User: How does this minibinder sit on its target, prephenate dehydratase from an unclassified Prevotella?

Target: MCDPWNADSLRDLHQVDKASLVFAVPHEEGQLSQILSIFSFYKINLTKIQSLPIIGREWEYLFYVDVTYNDYIRYRQSIDAVRPLTKALKILGEYVAKN

Starting binder: EEERRRPFPFTLDLEALENGDERAARRLERMLERLERVPDEAARIGIEAFSAILDYLRSQGRTGAAEALERFLEILRRR

Predicted complex (target, then binder):
């Protein structure tokens, strides 16, 4: 019987090197700096960052970020480290940047 | 304080700035023009975010994008 976690699935995960994320951050002094420091520690390369106000939550910022990375496991570790500093962190997609 | 902080919406294409993309540079200049017309409180909040992004770029050695953002930030800090 087919196993949904076969070798092809593992190859797909190892080929991705780009992601789009969204997260909300309370506007407090130093919050964004902490998040970016974690990305820097894990060698996550931000290629684009967008900030929008959250309707009805003017004390919070919604950040959309595009990132690239060389190591999928380190990228996921960075997400786990950043998530507690955010509200509603969501991975919008993981992609292959080459081609 | 009863005043509410108003976030300044922004978009920074860091990879394009790093590559010297003229369209990205022009978008940054248009954003500077918008920031010159916002209340001082909104500008301060934006400067804090840009400063955090600048520090991040420097920590990664991404000098091209950092120089572009720093020049922009110096203009804003003179207000």
């Amino acid at each position: 019987m087919c196993d949904p976690w076969n070798a092809d699935s593992l190859r797909d995960l190892h080929q991705v090197d780009k992601a789009s994320l969204v997260f909300a951050v309370p506007h407090e002094e130093g919050q964004l700096s902490q998040i970016l420091s974690i990305f820097s520690f894990y060698k996550i390369n931000l290629t684009k960052i967008q900030s929008l106000p959250i309707i009805g939550r003017e004390w919070e910022y919604l950040f959309y970020v595009d990132v690239t990375y060389n190591d999928y496991i380190r990228y996921r570790q960075s997400i786990d480290a950043v998530r507690p500093l955010t509200k509603a962190l969501k991975i919008l997609g993981e992609y292959v940047a080459k081609n | 304080e009863e005043e509410r902080r108003r976030p300044f919406p922004f978009t920074l294409d860091l990879e394009a700035l790093e590559n010297g993309d003229e369209r990205a540079a022009r978008r940054l200049e248009r954003m500077l023009e918008r920031l010159e017309r916002v209340p001082d409180e909104a500008a301060r909040i934006g400067i804090e975010a840009f400063s955090a992004i600048l520090d991040y770029l420097r920590s990664q050695g991404r000098t091209g994008a950092a120089e572009a953002l720093e020049r922009f930030l110096e203009i804003l800090r003179r207000r």

Reply: Every structure and binding effect here is computed, not measured. Binder residues Phe10 to Glu15 run along a target strand, making backbone hydrogen bonds with its Ser51, Ile49 and Thr47. The binder's third helix covers target Leu32, Leu36 and Ser40, while binder Tyr56 and Arg62 bond to the target backbone around Leu46. Each round makes swaps in the best binder so far, the reference.

User: Binder Leu14 touches target Leu46 and Thr47, and Ala52 meets target Leu32 and Ser33. Would Leu14→Gln with Ala52→Met tighten or loosen the grip?

Reply: Loosen it greatly, by prediction. No reliable placement emerges. Glutamine may weaken a greasy contact, or methionine may crowd the target helix.

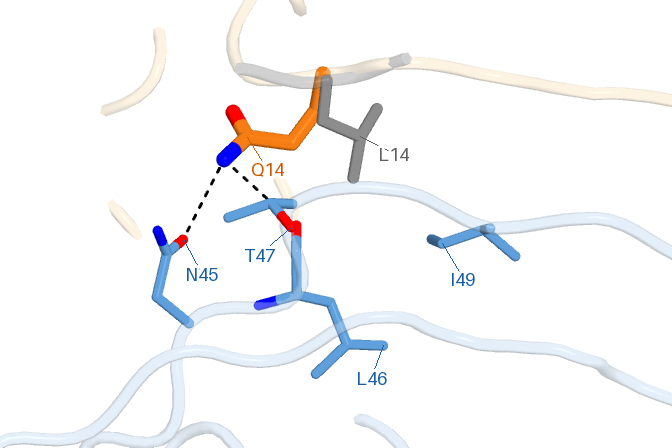
Leu14→Gln by target Leu46, Thr47 and Ile49, with the old side chain gray, the new one orange and target residues blue. In every panel, a dashed line is a polar contact in that particular model; the text goes by what most predictions agree on, which may be fewer bonds.

User: Binder Phe10 lies against target Ile49, Ser51 and Phe63. Is Phe10→Val, with Ala52→Ser beside the target helix, beneficial, detrimental or neutral?

Reply: Detrimental, in the model. Ser52 keeps alanine's contacts. Val10 keeps the backbone bond to target Ser51 but loses the ring's packing, probably for lack of reach.

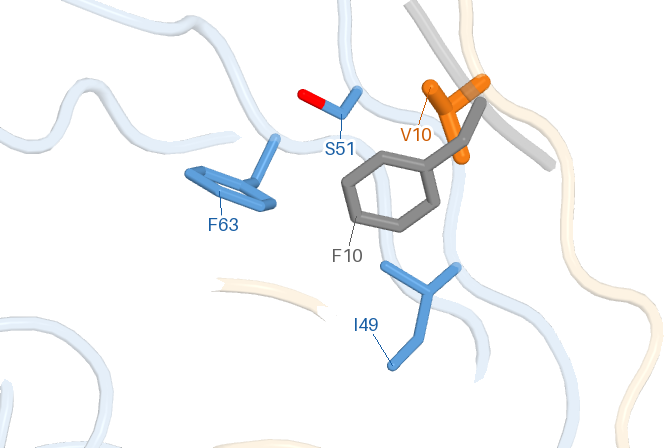
Phe10→Val by target Ile49, Ser51 and Phe63.

User: Binder Asp13 grazes target Thr47 and Lys48, while Tyr56 rests on target Leu36, Ser40 and Leu46. Where does Asp13→His with Tyr56→Val land relative to the reference?

Reply: Far below it, as predicted, with no dependable pose. Losing tyrosine's ring and hydroxyl is the likelier cause, though the swaps are not separated.

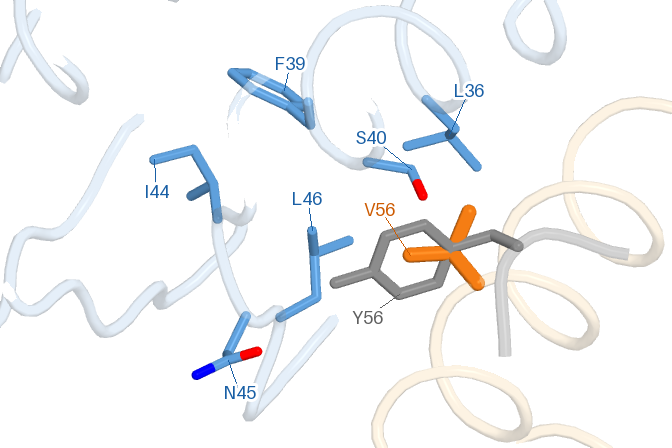
Tyr56→Val by target Leu36, Ser40, Ile44 and Leu46.

User: Binder Glu2 has no lasting target contact, and Ala49 brushes target Leu32. Would Glu2→Pro with Ala49→Gln tighten or loosen the grip?

Reply: Tighten it, the prediction says, so both enter the reference. Gln49 settles against target Leu32, Pro2 stays off the interface, and binder Phe10 leaves target Phe63. Glutamine may fill spare room, though proline could also contribute.

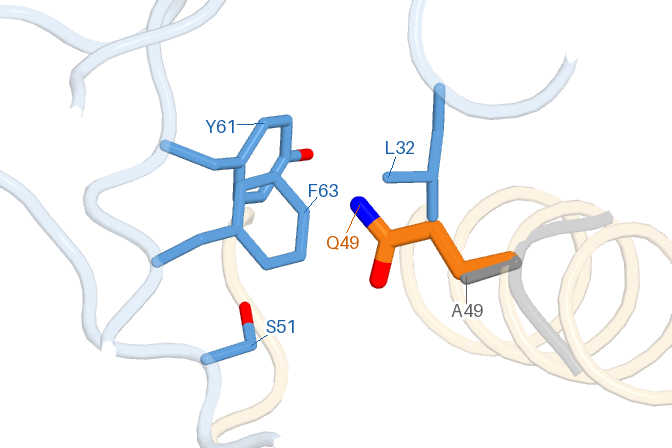
Ala49→Gln by target Leu32, Ser51, Tyr61 and Phe63.

User: Binder Ile45 touches target His27 and Tyr61, and Tyr56 bonds to the backbone of target Ile44 and Leu46. Which label fits Ile45→Val with Tyr56→Trp?

Reply: Strongly detrimental, as computed. Val45 loses target His27. Trp56 bonds to target Leu36 and Ser40 instead of tyrosine's partners, suggesting that a bigger ring cannot replace a well-placed hydroxyl.

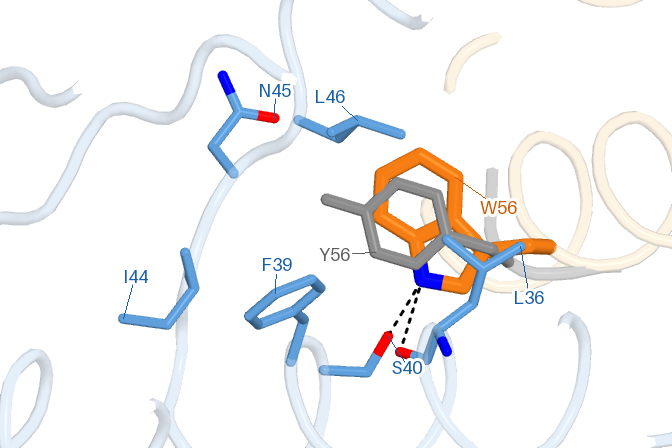
Tyr56→Trp by target Leu36, Ser40, Ile44 and Leu46.

User: Binder Leu12 holds target Ile49 by backbone and side chain, while Glu48 skims target Glu29 and Gly30. Where does Leu12→Gly with Glu48→Ser land?

Reply: Far below the reference in predicted binding. Gly12 keeps only the backbone bond, and Ser48 has no stable contact. Glycine probably makes the strand floppier while removing hydrophobic bulk.

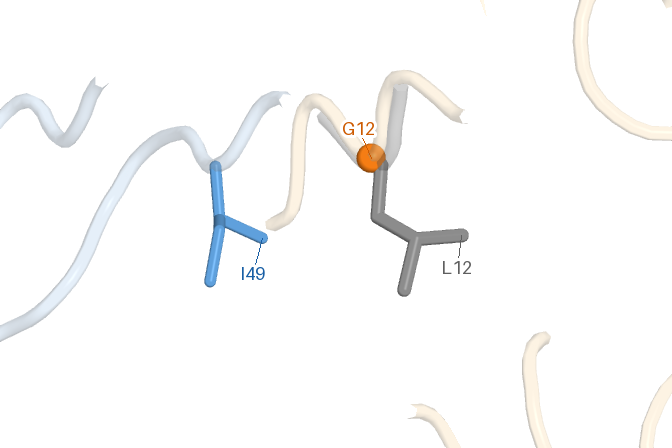
Leu12→Gly by target Ile49.

User: Binder Ile45 sits against target His27 and Tyr61, and Arg78 is off the interface. Would Ile45→Gln with Arg78→Ala tighten or loosen the grip?

Reply: Neither is expected, so the reference stays. Gln45 hydrogen-bonds to both target residues, perhaps offsetting its lost packing against Tyr61.

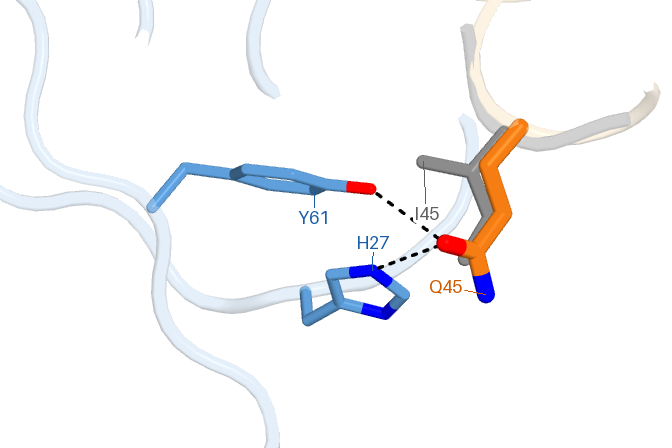
Ile45→Gln by target His27 and Tyr61.

User: In the reference, binder Leu14 touches target Leu46, Thr47 and Ile49, and binder Ile53 also meets that isoleucine. How would you label Leu14→Tyr with Ile53→Leu?

Reply: Detrimental, by a large predicted margin. Both keep their contacts, and Leu53 adds target Leu36, so local contacts do not explain it. Binder Phe10 loses target Ile49 and binder Ser59 loses target Ser40, hinting that the new shapes displace neighbours.

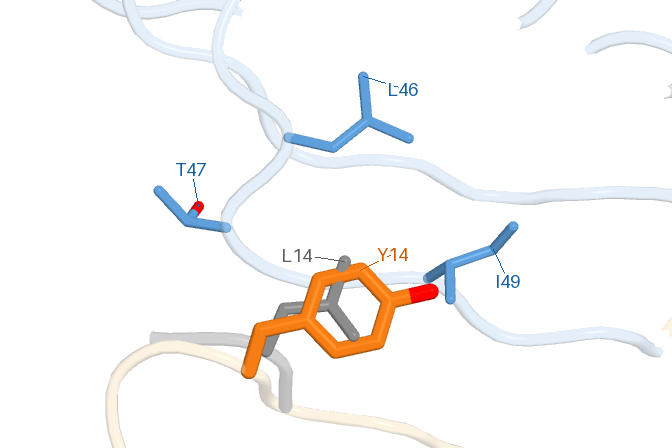
Leu14→Tyr by target Leu46, Thr47 and Ile49.

User: Binder Leu12 and Leu14 both lean on target Ile49. Where does Leu12→Ile with Leu14→Lys land?

Reply: Far below the reference, in the model. Neither side chain now covers target Ile49. Lys14 bonds to target Asn45, while binder Glu15 loses its backbone bond to target Thr47. Lysine's charge plausibly suits this greasy patch poorly.

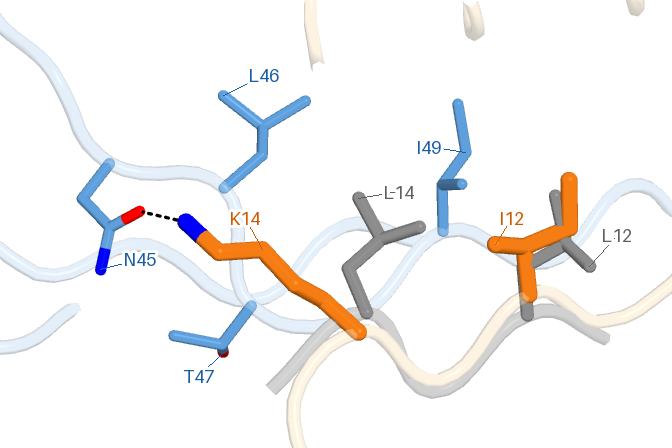
Leu12→Ile and Leu14→Lys by target Asn45, Leu46, Thr47 and Ile49.

User: Binder Gln60 now only grazes target Phe39, Ser40, Lys43 and Ile44. Binder Arg62 bonds to target Asn45 and the Leu46 backbone. Would Gln60→Asn with Arg62→His tighten or loosen the grip?

Reply: Neither, going by the prediction. Asn60 bonds to target Ser40 as binder Ser59 lets go, and His62 keeps only target Asn45. This polar edge seems adaptable.

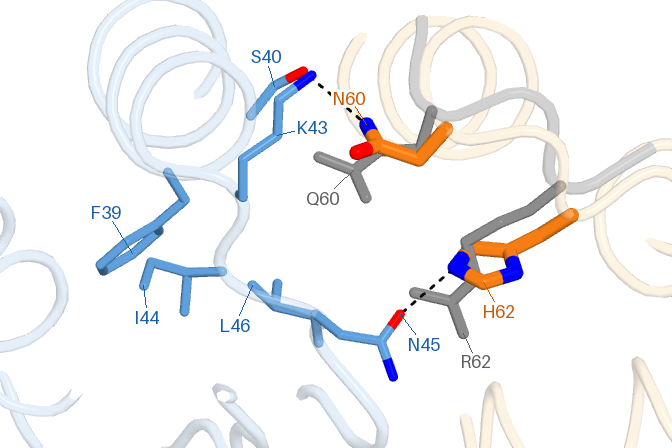
Gln60→Asn and Arg62→His by target Ser40, Asn45 and Leu46.

User: Binder Arg6 has no settled contact, and Leu12 lies on target Ile49. Is Arg6→Lys with Leu12→Tyr beneficial, detrimental or neutral?

Reply: Heavily detrimental, as modelled. Tyr12 keeps leucine's contacts, but binder Phe10 loses its packing with target Ile49 and Ser51. The added ring may push that neighbour aside.

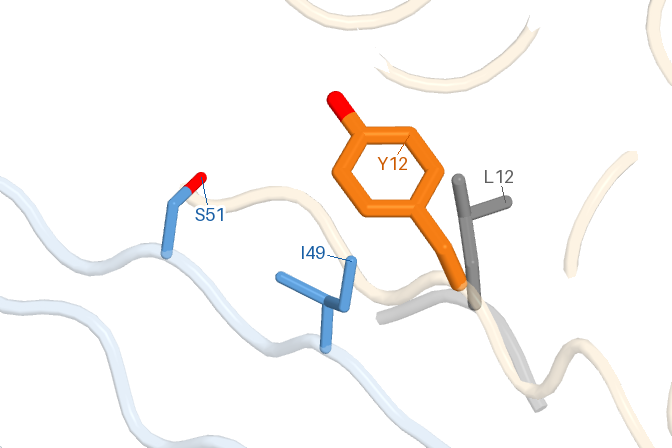
Leu12→Tyr by target Ile49 and Ser51.

User: Binder Pro9 brushes target Ser51, Leu52 and Pro53. Where does Pro9→Glu land when paired with Leu12→Ile, beside target Ile49?

Reply: On par with the reference, by prediction. Ile12 keeps only its backbone bond, while Glu9 lies against target Leu52 and Pro53. This points to Lys14 as the earlier problem, although Glu9 could be masking a cost of isoleucine.

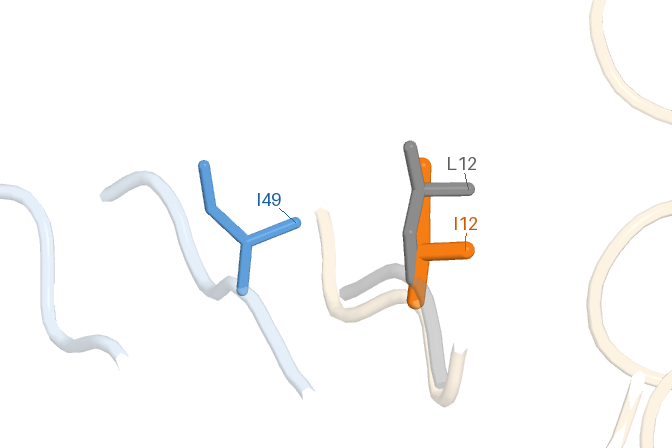
Leu12→Ile by target Ile49.

User: Binder Ile45 contacts target His27 and Tyr61, and Arg62 holds target Asn45 and Leu46. Would Ile45→Met with Arg62→Lys tighten or loosen the grip?

Reply: Likely neither, the model suggests. Met45 retains target His27 and Lys62 retains target Asn45, so the dropped contacts appear dispensable here.

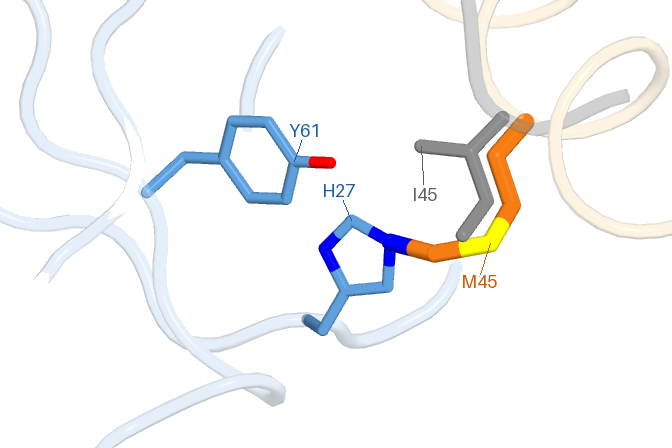
Ile45→Met by target His27 and Tyr61.

User: Binder Glu48 lightly meets target Glu29, as Gln60 does target Lys43. Which label fits Glu48→Asp with Gln60→Arg?

Reply: Neutral, as computed. Arg60 lies along target Ser40 and Lys43 and bonds to the latter's backbone. However, it nears that lysine's positive charge, and Asp48 nears the target's negative Glu29, so repulsion may cancel the gain.

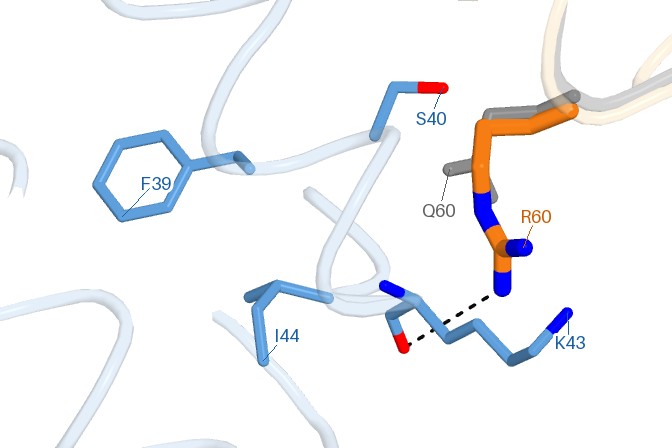
Gln60→Arg by target Phe39, Ser40, Lys43 and Ile44.

User: With binder Glu48 skimming target Glu29 and Gly30, and Arg62 bonded to target Asn45 and Leu46, where does Glu48→Asn with Arg62→Tyr land?

Reply: Level with the reference in predicted binding. Asn48 hardly reaches target Glu29, and Tyr62 bonds to target Asn45. Quite different side chains can apparently supply that bond.

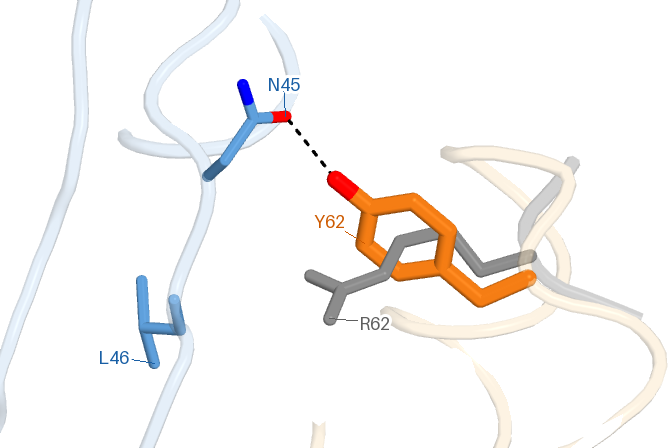
Arg62→Tyr by target Asn45 and Leu46.

User: Binder Phe10 and Leu12 pair with the target strand and share its Ile49. How would you label Phe10→Ile with Leu12→Lys?

Reply: Severely detrimental, by prediction. The binder cannot be placed with confidence. Removing the ring and adding a charge probably disrupts the strand's hydrophobic face.

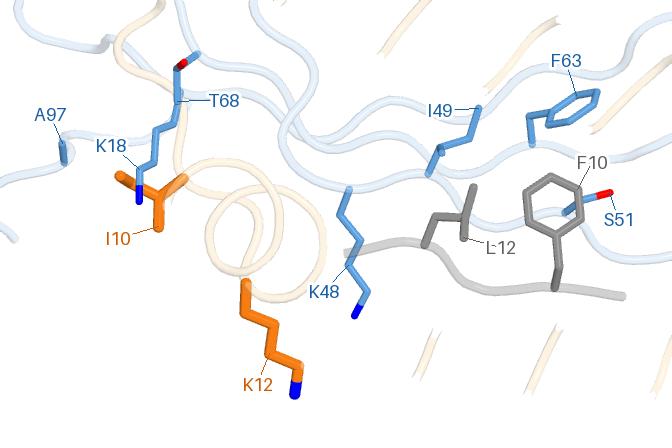
Phe10→Ile and Leu12→Lys laid onto the earlier design's pose, by target Lys48, Ile49, Ser51 and Phe63.

User: Binder Gln60 sits loosely by target Ser40 and Lys43, and Phe72, in the fourth helix, has no persistent target contact. Would Gln60→Met with Phe72→Val tighten or loosen the grip?

Reply: Tighten it, in the model, and both are carried forward. Met60 nestles against target Ser40 and Lys43, perhaps offering arginine's packing without its charge. Val72 stays off the interface but could act through the binder's fold, so neither earns sole credit.

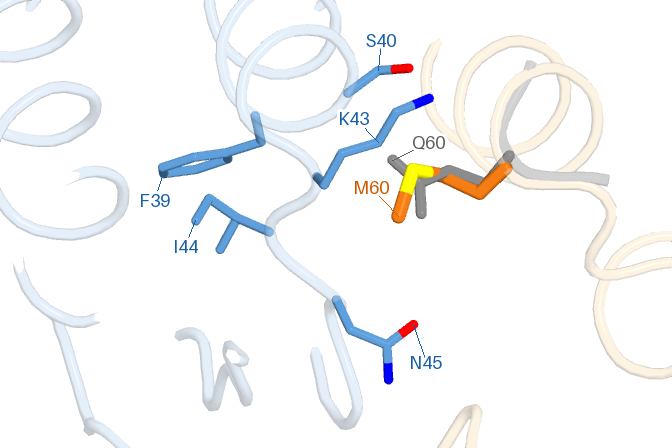
Gln60→Met by target Phe39, Ser40, Lys43 and Ile44.

User: Which design is best overall?

Reply: The one carrying Glu2→Pro, Ala49→Gln, Gln60→Met and Phe72→Val. It is predicted to be far better than the start, with a confidently modelled interface.

Final binder: EPERRRPFPFTLDLEALENGDERAARRLERMLERLERVPDEAARIGIEQFSAILDYLRSMGRTGAAEALERVLEILRRR

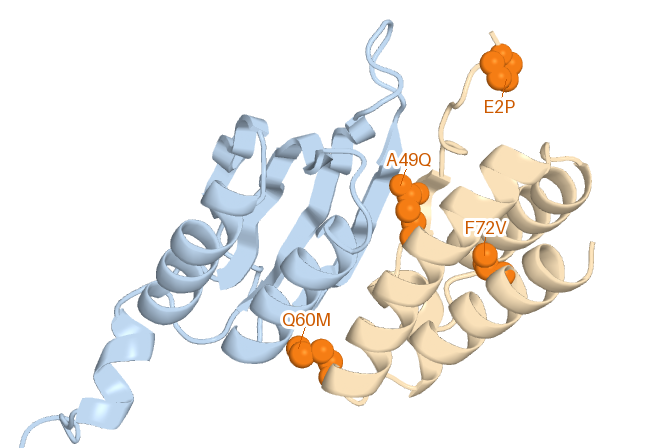
The final complex, with the target pale blue, the binder pale orange and side chains that differ from the start as orange spheres.

User: What does this target want from a binder?

Reply: The predictions favor a backbone paired with target Thr47, Ile49 and Ser51, backed by fitted hydrophobic side chains: binder Phe10, Leu12 (or possibly isoleucine) and Leu14. On the binder helix, they favor Tyr56, whose ring covers target Leu36 and Leu46 while its hydroxyl reaches the backbone. The best design also keeps a small Ala52 and a branched Ile53, with long, uncharged side chains at 49 and 60: glutamine against target Leu32, and methionine against target Ser40 and Lys43.

Binder positions 45, 48 and 62 look more forgiving, though every residue tried at 62 still bonds to target Asn45. The predictions argue against shrinking Phe10, replacing Tyr56, putting glycine at 12, or placing polar, charged or aromatic side chains at 12 or 14. Like charges near target Glu29 and Lys43 bring no predicted gain. Because the swaps come in pairs, each single-position preference remains an inference.